The binder covers a mixed surface on a DUF4440 domain-containing protein from Bacteroidota. Hydrophobic side chains from the target's strands and loops make up much of this surface, and several acidic residues lie along its edges.

Target sequence: MSSIILNEQKILDIENQLREAMQKSDVGILDQLLHDDLLFVLSDGEVITKEMDLETHRSGNLVLEEITSSIDSVKQIGENVVVTLSSKIKGKMLEQNFEGNFRYLRVWKMFDGQLKVIAGSCVAI

Starting binder sequence: DPEKRERLRREILHLFRMARRFLRRLQRFRGGFSDEEKEIVEEFEREFARYYSDFESGLDRPTEEVLEEIRSMLRKALAVFFKHDNVPSFAR

Predicted complex (target, then binder):
């Protein structure tokens, strides 16, 4: 389906599903929403894989208690959808409280009728 | 138990990756640390180097006790880090 036009509501829905899965550390849903070959660049320059991200959630070392997000832009480029959003996040890392504001860029792509994240980055704002 | 050993190695490796990221960021704030904070960070740097060296040599024996020691060490360092930079980098 190389020329499907995805409306903003569908992107808002999938971004909400991802957010809820992160907040619940739902590794099963995260596994469905993240492409196996995903690469993500963190604001400190580290590149992480899907497996590293899933292990962070599976281990319980990261707990995301509150995530408030606002979509900044949505652009469809062929089979890809590029999303930028701003999030306020509160949580715990190894039981130590943190909070921060982040801008994310995520690239979604359709695979056999299912959107998956294939790439992204975030910066602290 | 080979499966338990493999799980422990995976979890320890995950903690080393986290520790390396925090060590790199801690250098940015070193000038502002109190004497107590400097001692915590210096101990973390020494212990991280020791555990990492043991792991790389292949002579480490991953146990739940070693995993918890590494967690405890990193937790103390995170308390210093989040006091000076409360916005850690995370995927999604």

The binder's first helix runs past the target's Glu46, Met52 and Glu55, its third helix meets Met93, Leu94 and Gln96, and its C-terminal tail reaches toward Phe98 and Phe40. All structures and effects on binding described here are computed predictions, and none is measured. Each round alters the baseline, the best design so far, which is initially the starting binder. Changes always refer to binder residues.

The first round makes Arg21→Gln in the first helix, where the arginine rests against the target's Glu46. In the prediction, this variant looks like neither a better nor a worse binder than the baseline, which stays. The glutamine only grazes the target's Leu42, Asp44, Glu46 and Ile48, suggesting that the arginine contributes little in this design.

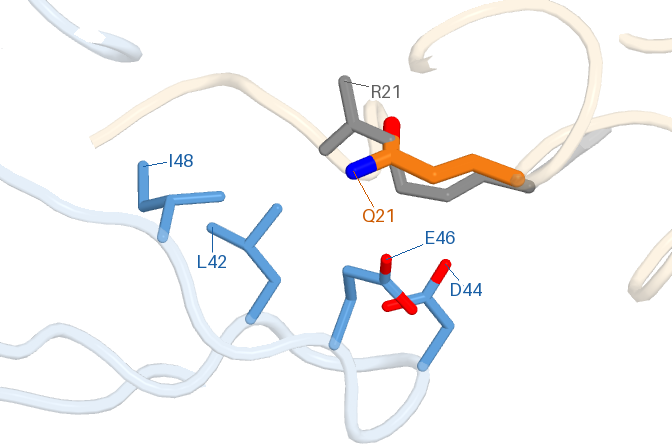
Arg21→Gln beside the target's Leu42, Asp44, Glu46 and Ile48, with the old side chain gray, the new one orange and target residues blue. Each close-up shows one of several predicted models, with close polar atoms joined by dashes; a bond that most other predictions lack is treated as absent in the text.

Consider Arg25→Val + Arg71→Phe + Leu78→Phe. Arg25 touches the target's Asp44, Arg71 hydrogen-bonds to Asn61 and leans on Leu94, and Leu78 lies against Met93, Leu94 and Gln96. Predicted affinity is lowered, and the set is dropped. The variant cannot be placed reliably on the target. New aromatic rings may crowd the loop around Leu94, but no single change can be blamed.

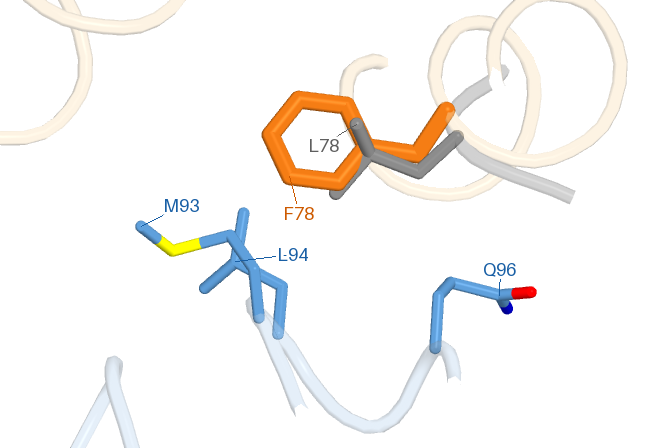
Leu78→Phe with the target's Met93, Leu94 and Gln96.

Introduce Asn86→Lys, at a tail position that just brushes the target's Glu99 and Gly100, and the model gives no shift in binding. The lysine is equally peripheral and forms no salt bridge with Glu99. The binder's Arg92 loses a backbone hydrogen bond to the target's Tyr104 without evident cost, and the baseline stands.

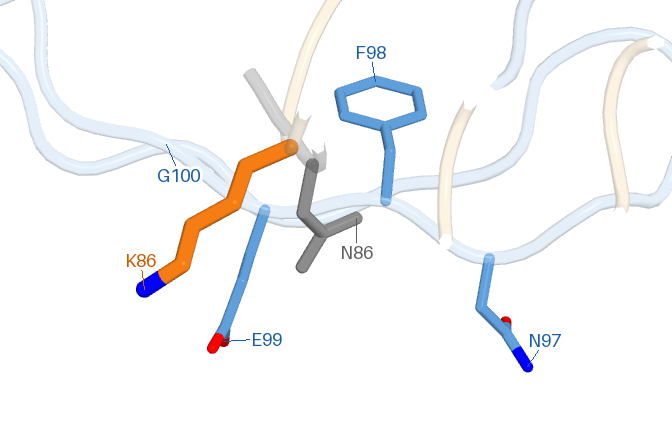
Asn86→Lys near the target's Asn97, Phe98, Glu99 and Gly100.

Next comes Arg17→Ile + Leu78→Ala + Phe90→Ile. Arg17 touches the target's Met52, Leu78 meets Met93, Leu94 and Gln96, and Phe90 sits among Leu62, Met93 and Phe98. The computed result is no change in affinity, so none is kept. Ile17 still touches Met52, Ala78 retains only Leu94, and Ile90 contacts Ile89, Phe98 and Phe102. The binder's Phe22 now reaches Leu94, while Arg75 and Arg92 lose hydrogen bonds to the target. Hydrophobic repacking may offset the losses.

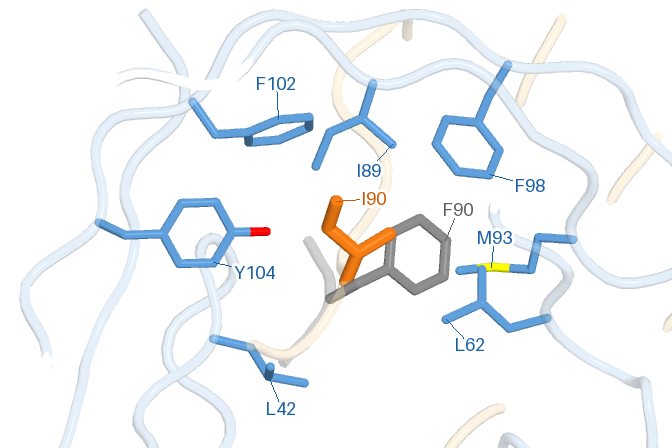
Phe90→Ile among target residues including Leu62, Ile89, Met93, Phe98 and Phe102.

In Arg17→Phe + Arg75→Lys + Val87→Ile, Arg17 again starts against the target's Met52, and Val87 against Ala124. Arg75 forms a salt bridge with Glu95, touches Gln96 and hydrogen-bonds to the backbone of Leu94. The variant is predicted to bind about as well as the baseline and is set aside. Phe17 adds contact with Ile48, Ile87 stays by Ala124, and Lys75 holds only Glu95, preserving the salt bridge. The binder's His14 gains a hydrogen bond to the target's Thr56. These differences are either small or cancel out.

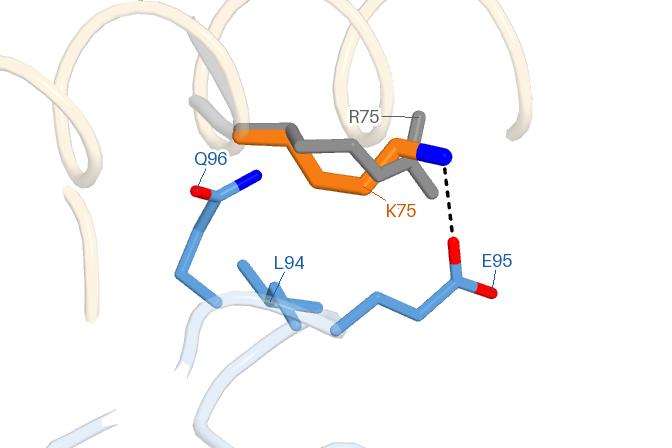
Arg75→Lys with the target's Leu94, Glu95 and Gln96.

Consider Leu78→Ile alone, at the third-helix position facing the target's Met93, Leu94 and Gln96. Expected affinity is neither raised nor lowered, and leucine stays. The isoleucine gives up Met93 but keeps the others, and the binder's His14 again bonds to Thr56. The exact shape of this aliphatic side chain seems to matter little.

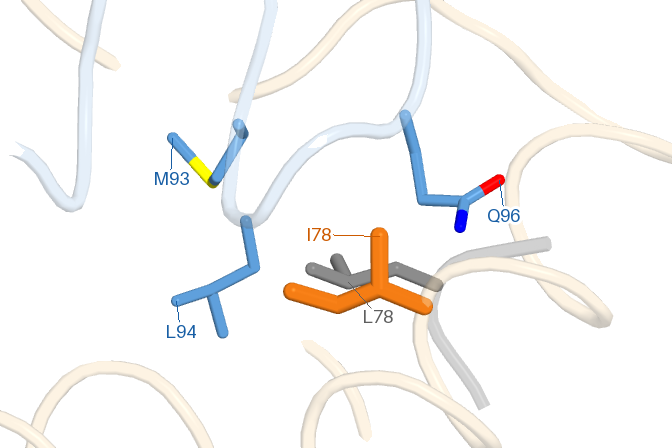
Leu78→Ile against the target's Met93, Leu94 and Gln96.

Arg24→Glu reverses a first-helix charge that forms a salt bridge with the target's Glu46. What follows is no predicted shift in binding, and the baseline is retained. The glutamate has no lasting contact with the target, and the binder's Arg92 slips off Met22. Salt bridges at the rim of an interface compete with water, which may explain why this one is dispensable.

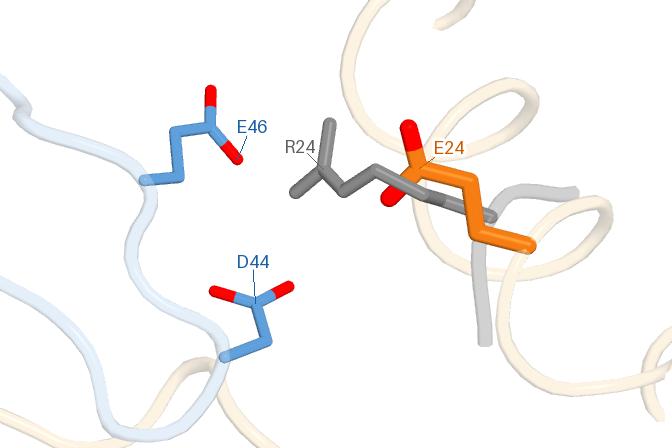
Arg24→Glu near the target's Asp44 and Glu46.

The next round combines Phe22→Tyr + Leu74→Val + Phe90→Trp. Phe22 has no stable target contact, Leu74 touches the target's Leu94, and Phe90 lies against Leu62, Met93 and Phe98. The model indicates a loss in affinity, and the changes are discarded. No dependable bound arrangement emerges. Tryptophan could be too large for the site, although either helix change could also disturb the binder's own packing.

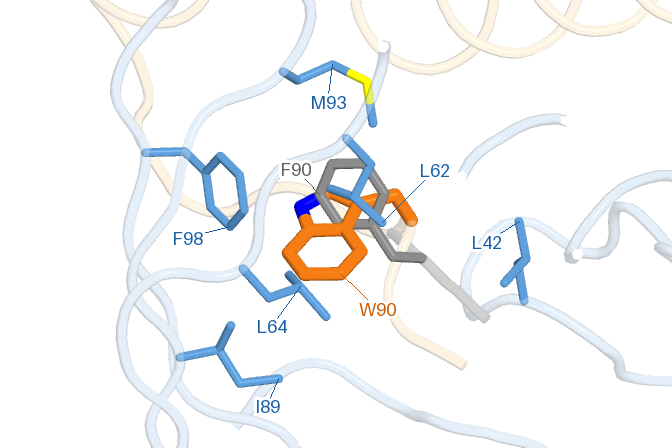
Phe90→Trp among target residues including Leu62, Met93 and Phe98.

Ala91→His alters the penultimate residue, whose methyl group touches the target's Ile48. This variant looks like a far better binder in the prediction and becomes the baseline. The histidine lies against the target's Met22, Leu64 and Ile89, and hydrogen-bonds to Tyr104 through both backbone and side chain.

The rest of the tail adjusts too. Val87 meets the target's Phe98, Pro88 meets Asp44, and Ser89 makes a backbone hydrogen bond to Ser43. Meanwhile Arg92 gives up its bond to Tyr104, Met18 leaves Leu94, and Arg25 leaves Asp44. The larger side chain probably fills a hydrophobic pocket and seats the whole tail more firmly.

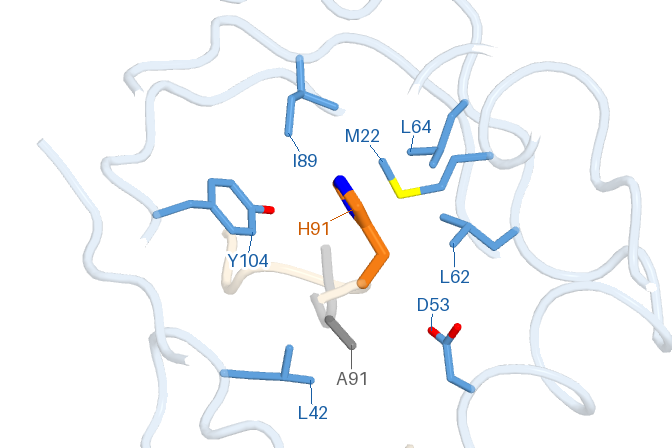
Ala91→His among target residues including Met22, Leu64, Ile89 and Tyr104.

Consider Arg92→Ile at the C-terminus. The arginine lies against the target's Met22, Leu34 and Phe40, with a salt bridge to Asp53 and a backbone hydrogen bond to Arg106. Predicted affinity is raised, and the change is carried forward. The isoleucine nestles among Leu34, Leu38, Phe40 and Ile48 and makes a backbone hydrogen bond to Asp53, while the binder's His91 adds contact with Leu62. Burying a charge is costly, so these largely nonpolar surroundings plausibly suit isoleucine better, even without the salt bridge.

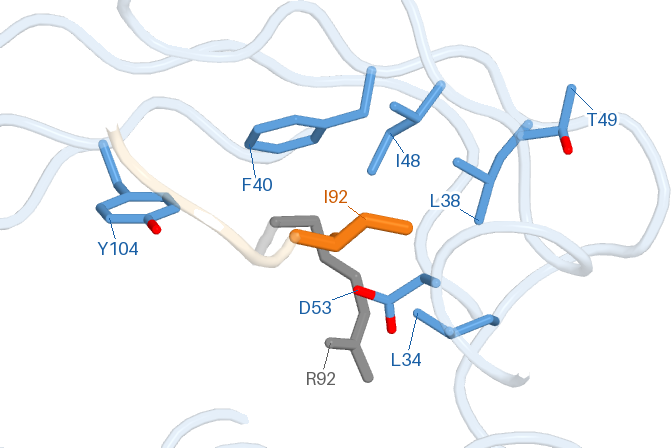
Arg92→Ile among target residues including Leu34, Leu38, Phe40, Ile48 and Asp53.

Now introduce His14→Asn + Arg75→Ala + Asn86→Tyr. His14 rests on the target's Glu55 and Thr56, Arg75 engages Leu94, Glu95 and Gln96, and Asn86 has no persistent partner. What results is a modelled improvement in binding, and all three changes enter the baseline. Asn14 keeps Glu55 and hydrogen-bonds to Thr56, Tyr86 hydrogen-bonds to Asp44, and Ala75 scarcely reaches Leu94 and Gln96. The binder's Glu11 and Arg21 also pick up the target's Ser59 and Leu42, respectively. The new hydrogen bonds may outweigh the lost arginine contacts, but the credit cannot be divided.

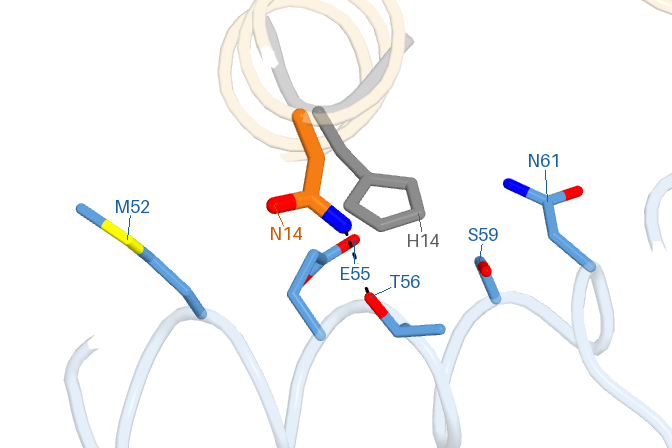
His14→Asn with the target's Met52, Glu55, Thr56, Ser59 and Asn61.

His91→Val revisits the pocket where histidine touches the target's Met22, Leu62, Leu64 and Ile89 and bonds to Tyr104. The calculation shows no change in affinity, and histidine remains. Valine keeps Met22, Leu64 and the backbone hydrogen bond to Tyr104. Since both residues make these contacts and alanine does not, occupying the pocket with the backbone anchored seems more important than histidine's side-chain hydrogen bond.

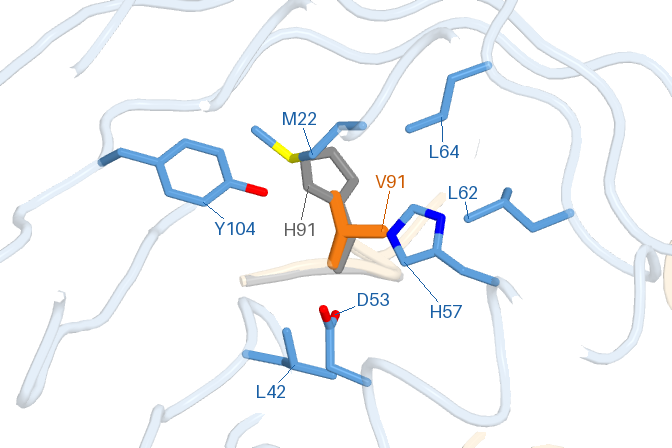
His91→Val among target residues including Met22, Leu62, Leu64 and Tyr104.

Arg21→Ser shortens a side chain that now lies along the target's Leu42 and Glu46 and forms a salt bridge with Asp44. The variant looks like a worse binder in the model and is rejected. Serine makes only a hydrogen bond to Asp44. Along the same helix, Glu11 leaves the target's Ser59, Asn14 leaves Glu55, and Arg17 moves from Met52 to Ile48. Serine may be too short to brace the helix. Glutamine, tolerated earlier, is longer, and it also replaced an arginine that was less engaged.

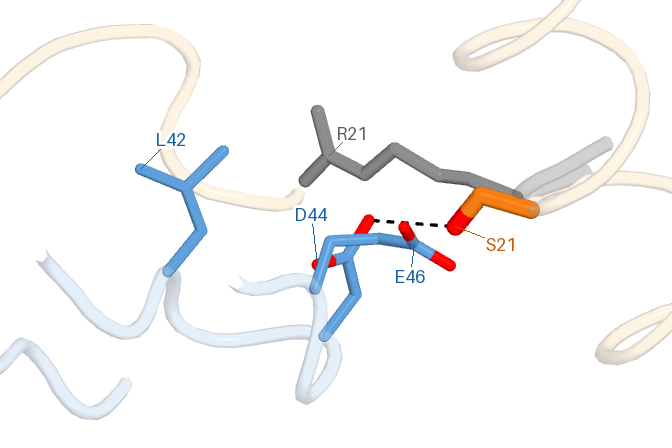
Arg21→Ser beside the target's Leu42, Asp44 and Glu46.

Consider Pro88→Ile, where the tail proline rests against the target's Asp44. Computed affinity is lowered, so proline stays. Isoleucine also touches Asp44, but the binder's Tyr86 loses its hydrogen bond to that residue and Arg71 loses contact with Leu94. Proline restricts the backbone and probably helps hold the tail in shape.

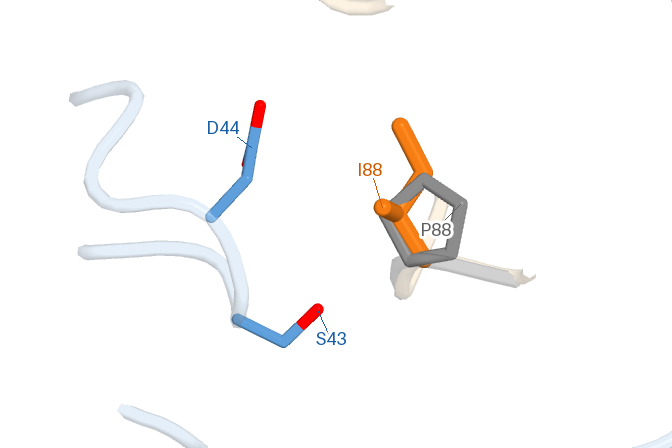
Pro88→Ile next to the target's Ser43 and Asp44.

Introduce Arg71→Lys in the third helix, where arginine hydrogen-bonds to the target's Asn61 and touches Leu94, and no shift in binding is predicted. Lysine keeps Leu94 but not Asn61, which bonds to the binder's Glu11 instead, and Ala75 settles against the target's Gln96. The arginine's hydrogen bond appears replaceable, and the baseline is unchanged.

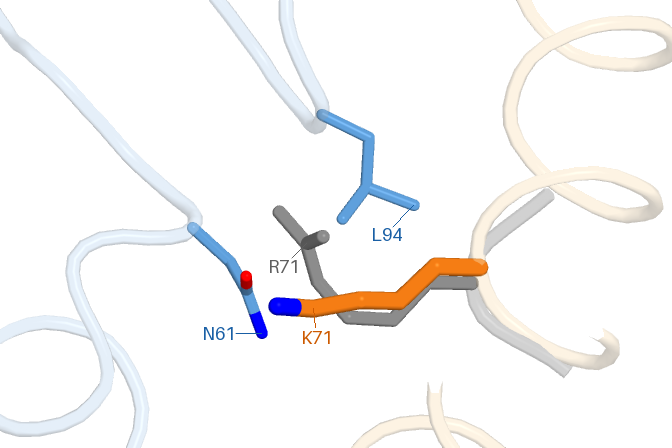
Arg71→Lys with the target's Asn61 and Leu94.

Gln27→Arg affects a first-helix residue with no regular target contact. The prediction is no change in affinity, and the change is not adopted. The arginine finds no partner either, so its charge is presumably too distant from the target's acidic residues to matter.

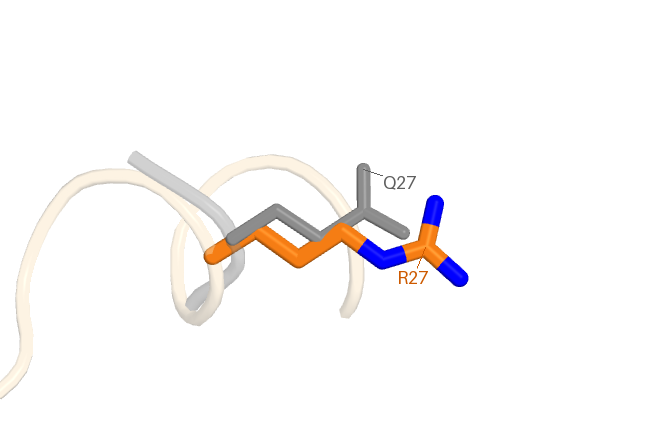
Gln27→Arg, with no target residue close enough to be drawn.

Phe90→Tyr adds a hydroxyl to the ring that sits against the target's Leu62, Met93 and Phe98. This variant is predicted to be a worse binder, and phenylalanine is kept. Tyrosine touches the same residues, so the contacts alone do not explain the decline. A likely cost is placing a polar group in a hydrophobic site without a hydrogen-bond partner.

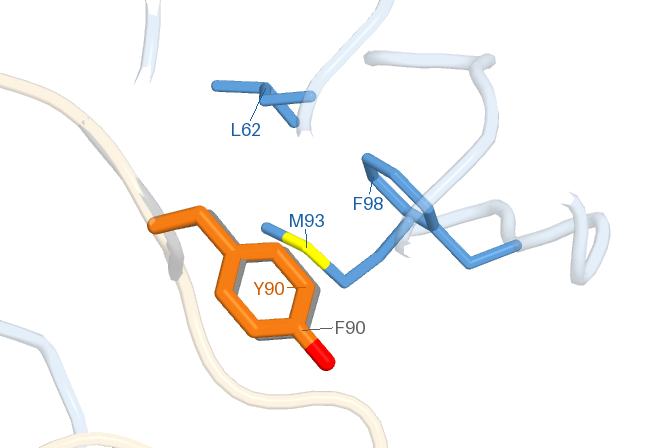
Phe90→Tyr against the target's Leu62, Met93 and Phe98.

Consider Arg71→Gln, which removes the charge from the residue contacting the target's Asn61 and Leu94. Modelled affinity is neither raised nor lowered, and arginine stays. Glutamine preserves both the hydrogen bond and the contact with Leu94. Taken with the lysine result, this suggests that a long, flexible polar side chain suffices, charged or not.

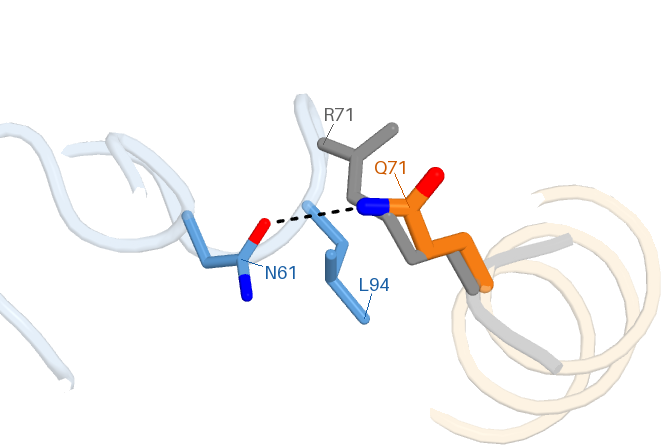
Arg71→Gln with the target's Asn61 and Leu94.

Introduce Leu15→Met + Arg71→Tyr + Ser89→Arg. Leu15 and Arg71 both touch the target's Leu94, and Arg71 bonds to Asn61. Ser89 lies against Phe102 and hydrogen-bonds to the backbone and side chain of Ser43. The outcome is a large predicted decline in binding, and the set is discarded. The model finds no convincing placement for the variant. Arginine may not fit the snug serine site, and an aromatic at position 71 again accompanies a loss, but neither effect is isolated.

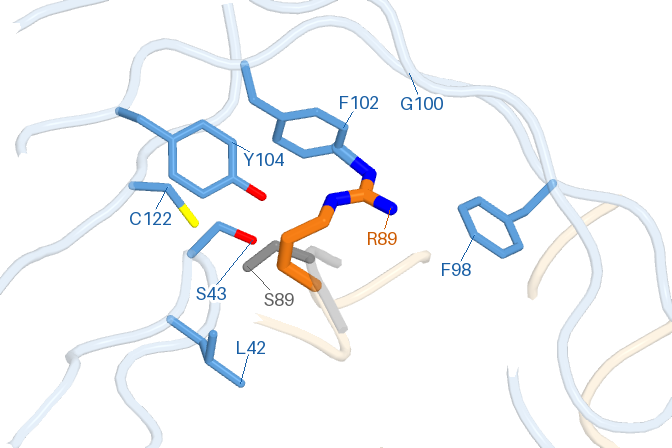
Ser89→Arg among target residues including Leu42, Ser43, Phe102 and Tyr104.

The best design overall carries His14→Asn + Arg75→Ala + Asn86→Tyr + Ala91→His + Arg92→Ile. It is predicted to bind far better than the starting binder, and its interface is modelled with confidence.

Final binder sequence: DPEKRERLRREILNLFRMARRFLRRLQRFRGGFSDEEKEIVEEFEREFARYYSDFESGLDRPTEEVLEEIRSMLAKALAVFFKHDYVPSFHI

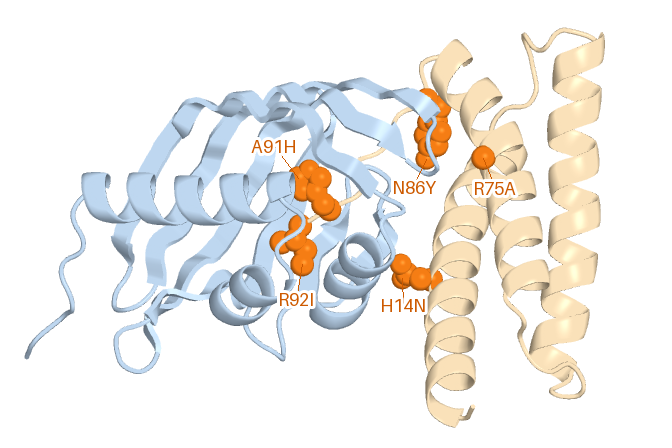
The whole final complex, with the target pale blue, the binder pale orange and the side chains that differ from the start as orange spheres.

Against this target, the predictions chiefly favor a well-seated C-terminal tail. Binder position 91 does best with a side chain, histidine or valine, that reaches the target's Met22 and Leu64 while its backbone bonds to Tyr104. Position 92 favors hydrophobic isoleucine over arginine beside Leu34, Leu38 and Phe40. Position 90 suits a nonpolar residue such as phenylalanine against Leu62, Met93 and Phe98. Proline is preferred at 88, and Ser89, bonded to the target's Ser43, is prudent to keep.

On the helices, the predictions favor a long side chain at binder position 21 near the target's Asp44 and Glu46. They accept arginine, lysine or glutamine at 71, and leucine or isoleucine at 78, both against the target's Leu94. Asn14, Ala75 and Tyr86 are favored as a group, whereas charge changes at 24 and 27 make little predicted difference. The substitutions to avoid are serine at 21, isoleucine at 88 and tyrosine at 90. Aromatics at 71 or 78, tryptophan at 90 and arginine at 89 also call for caution, although the evidence against them comes only from combined changes.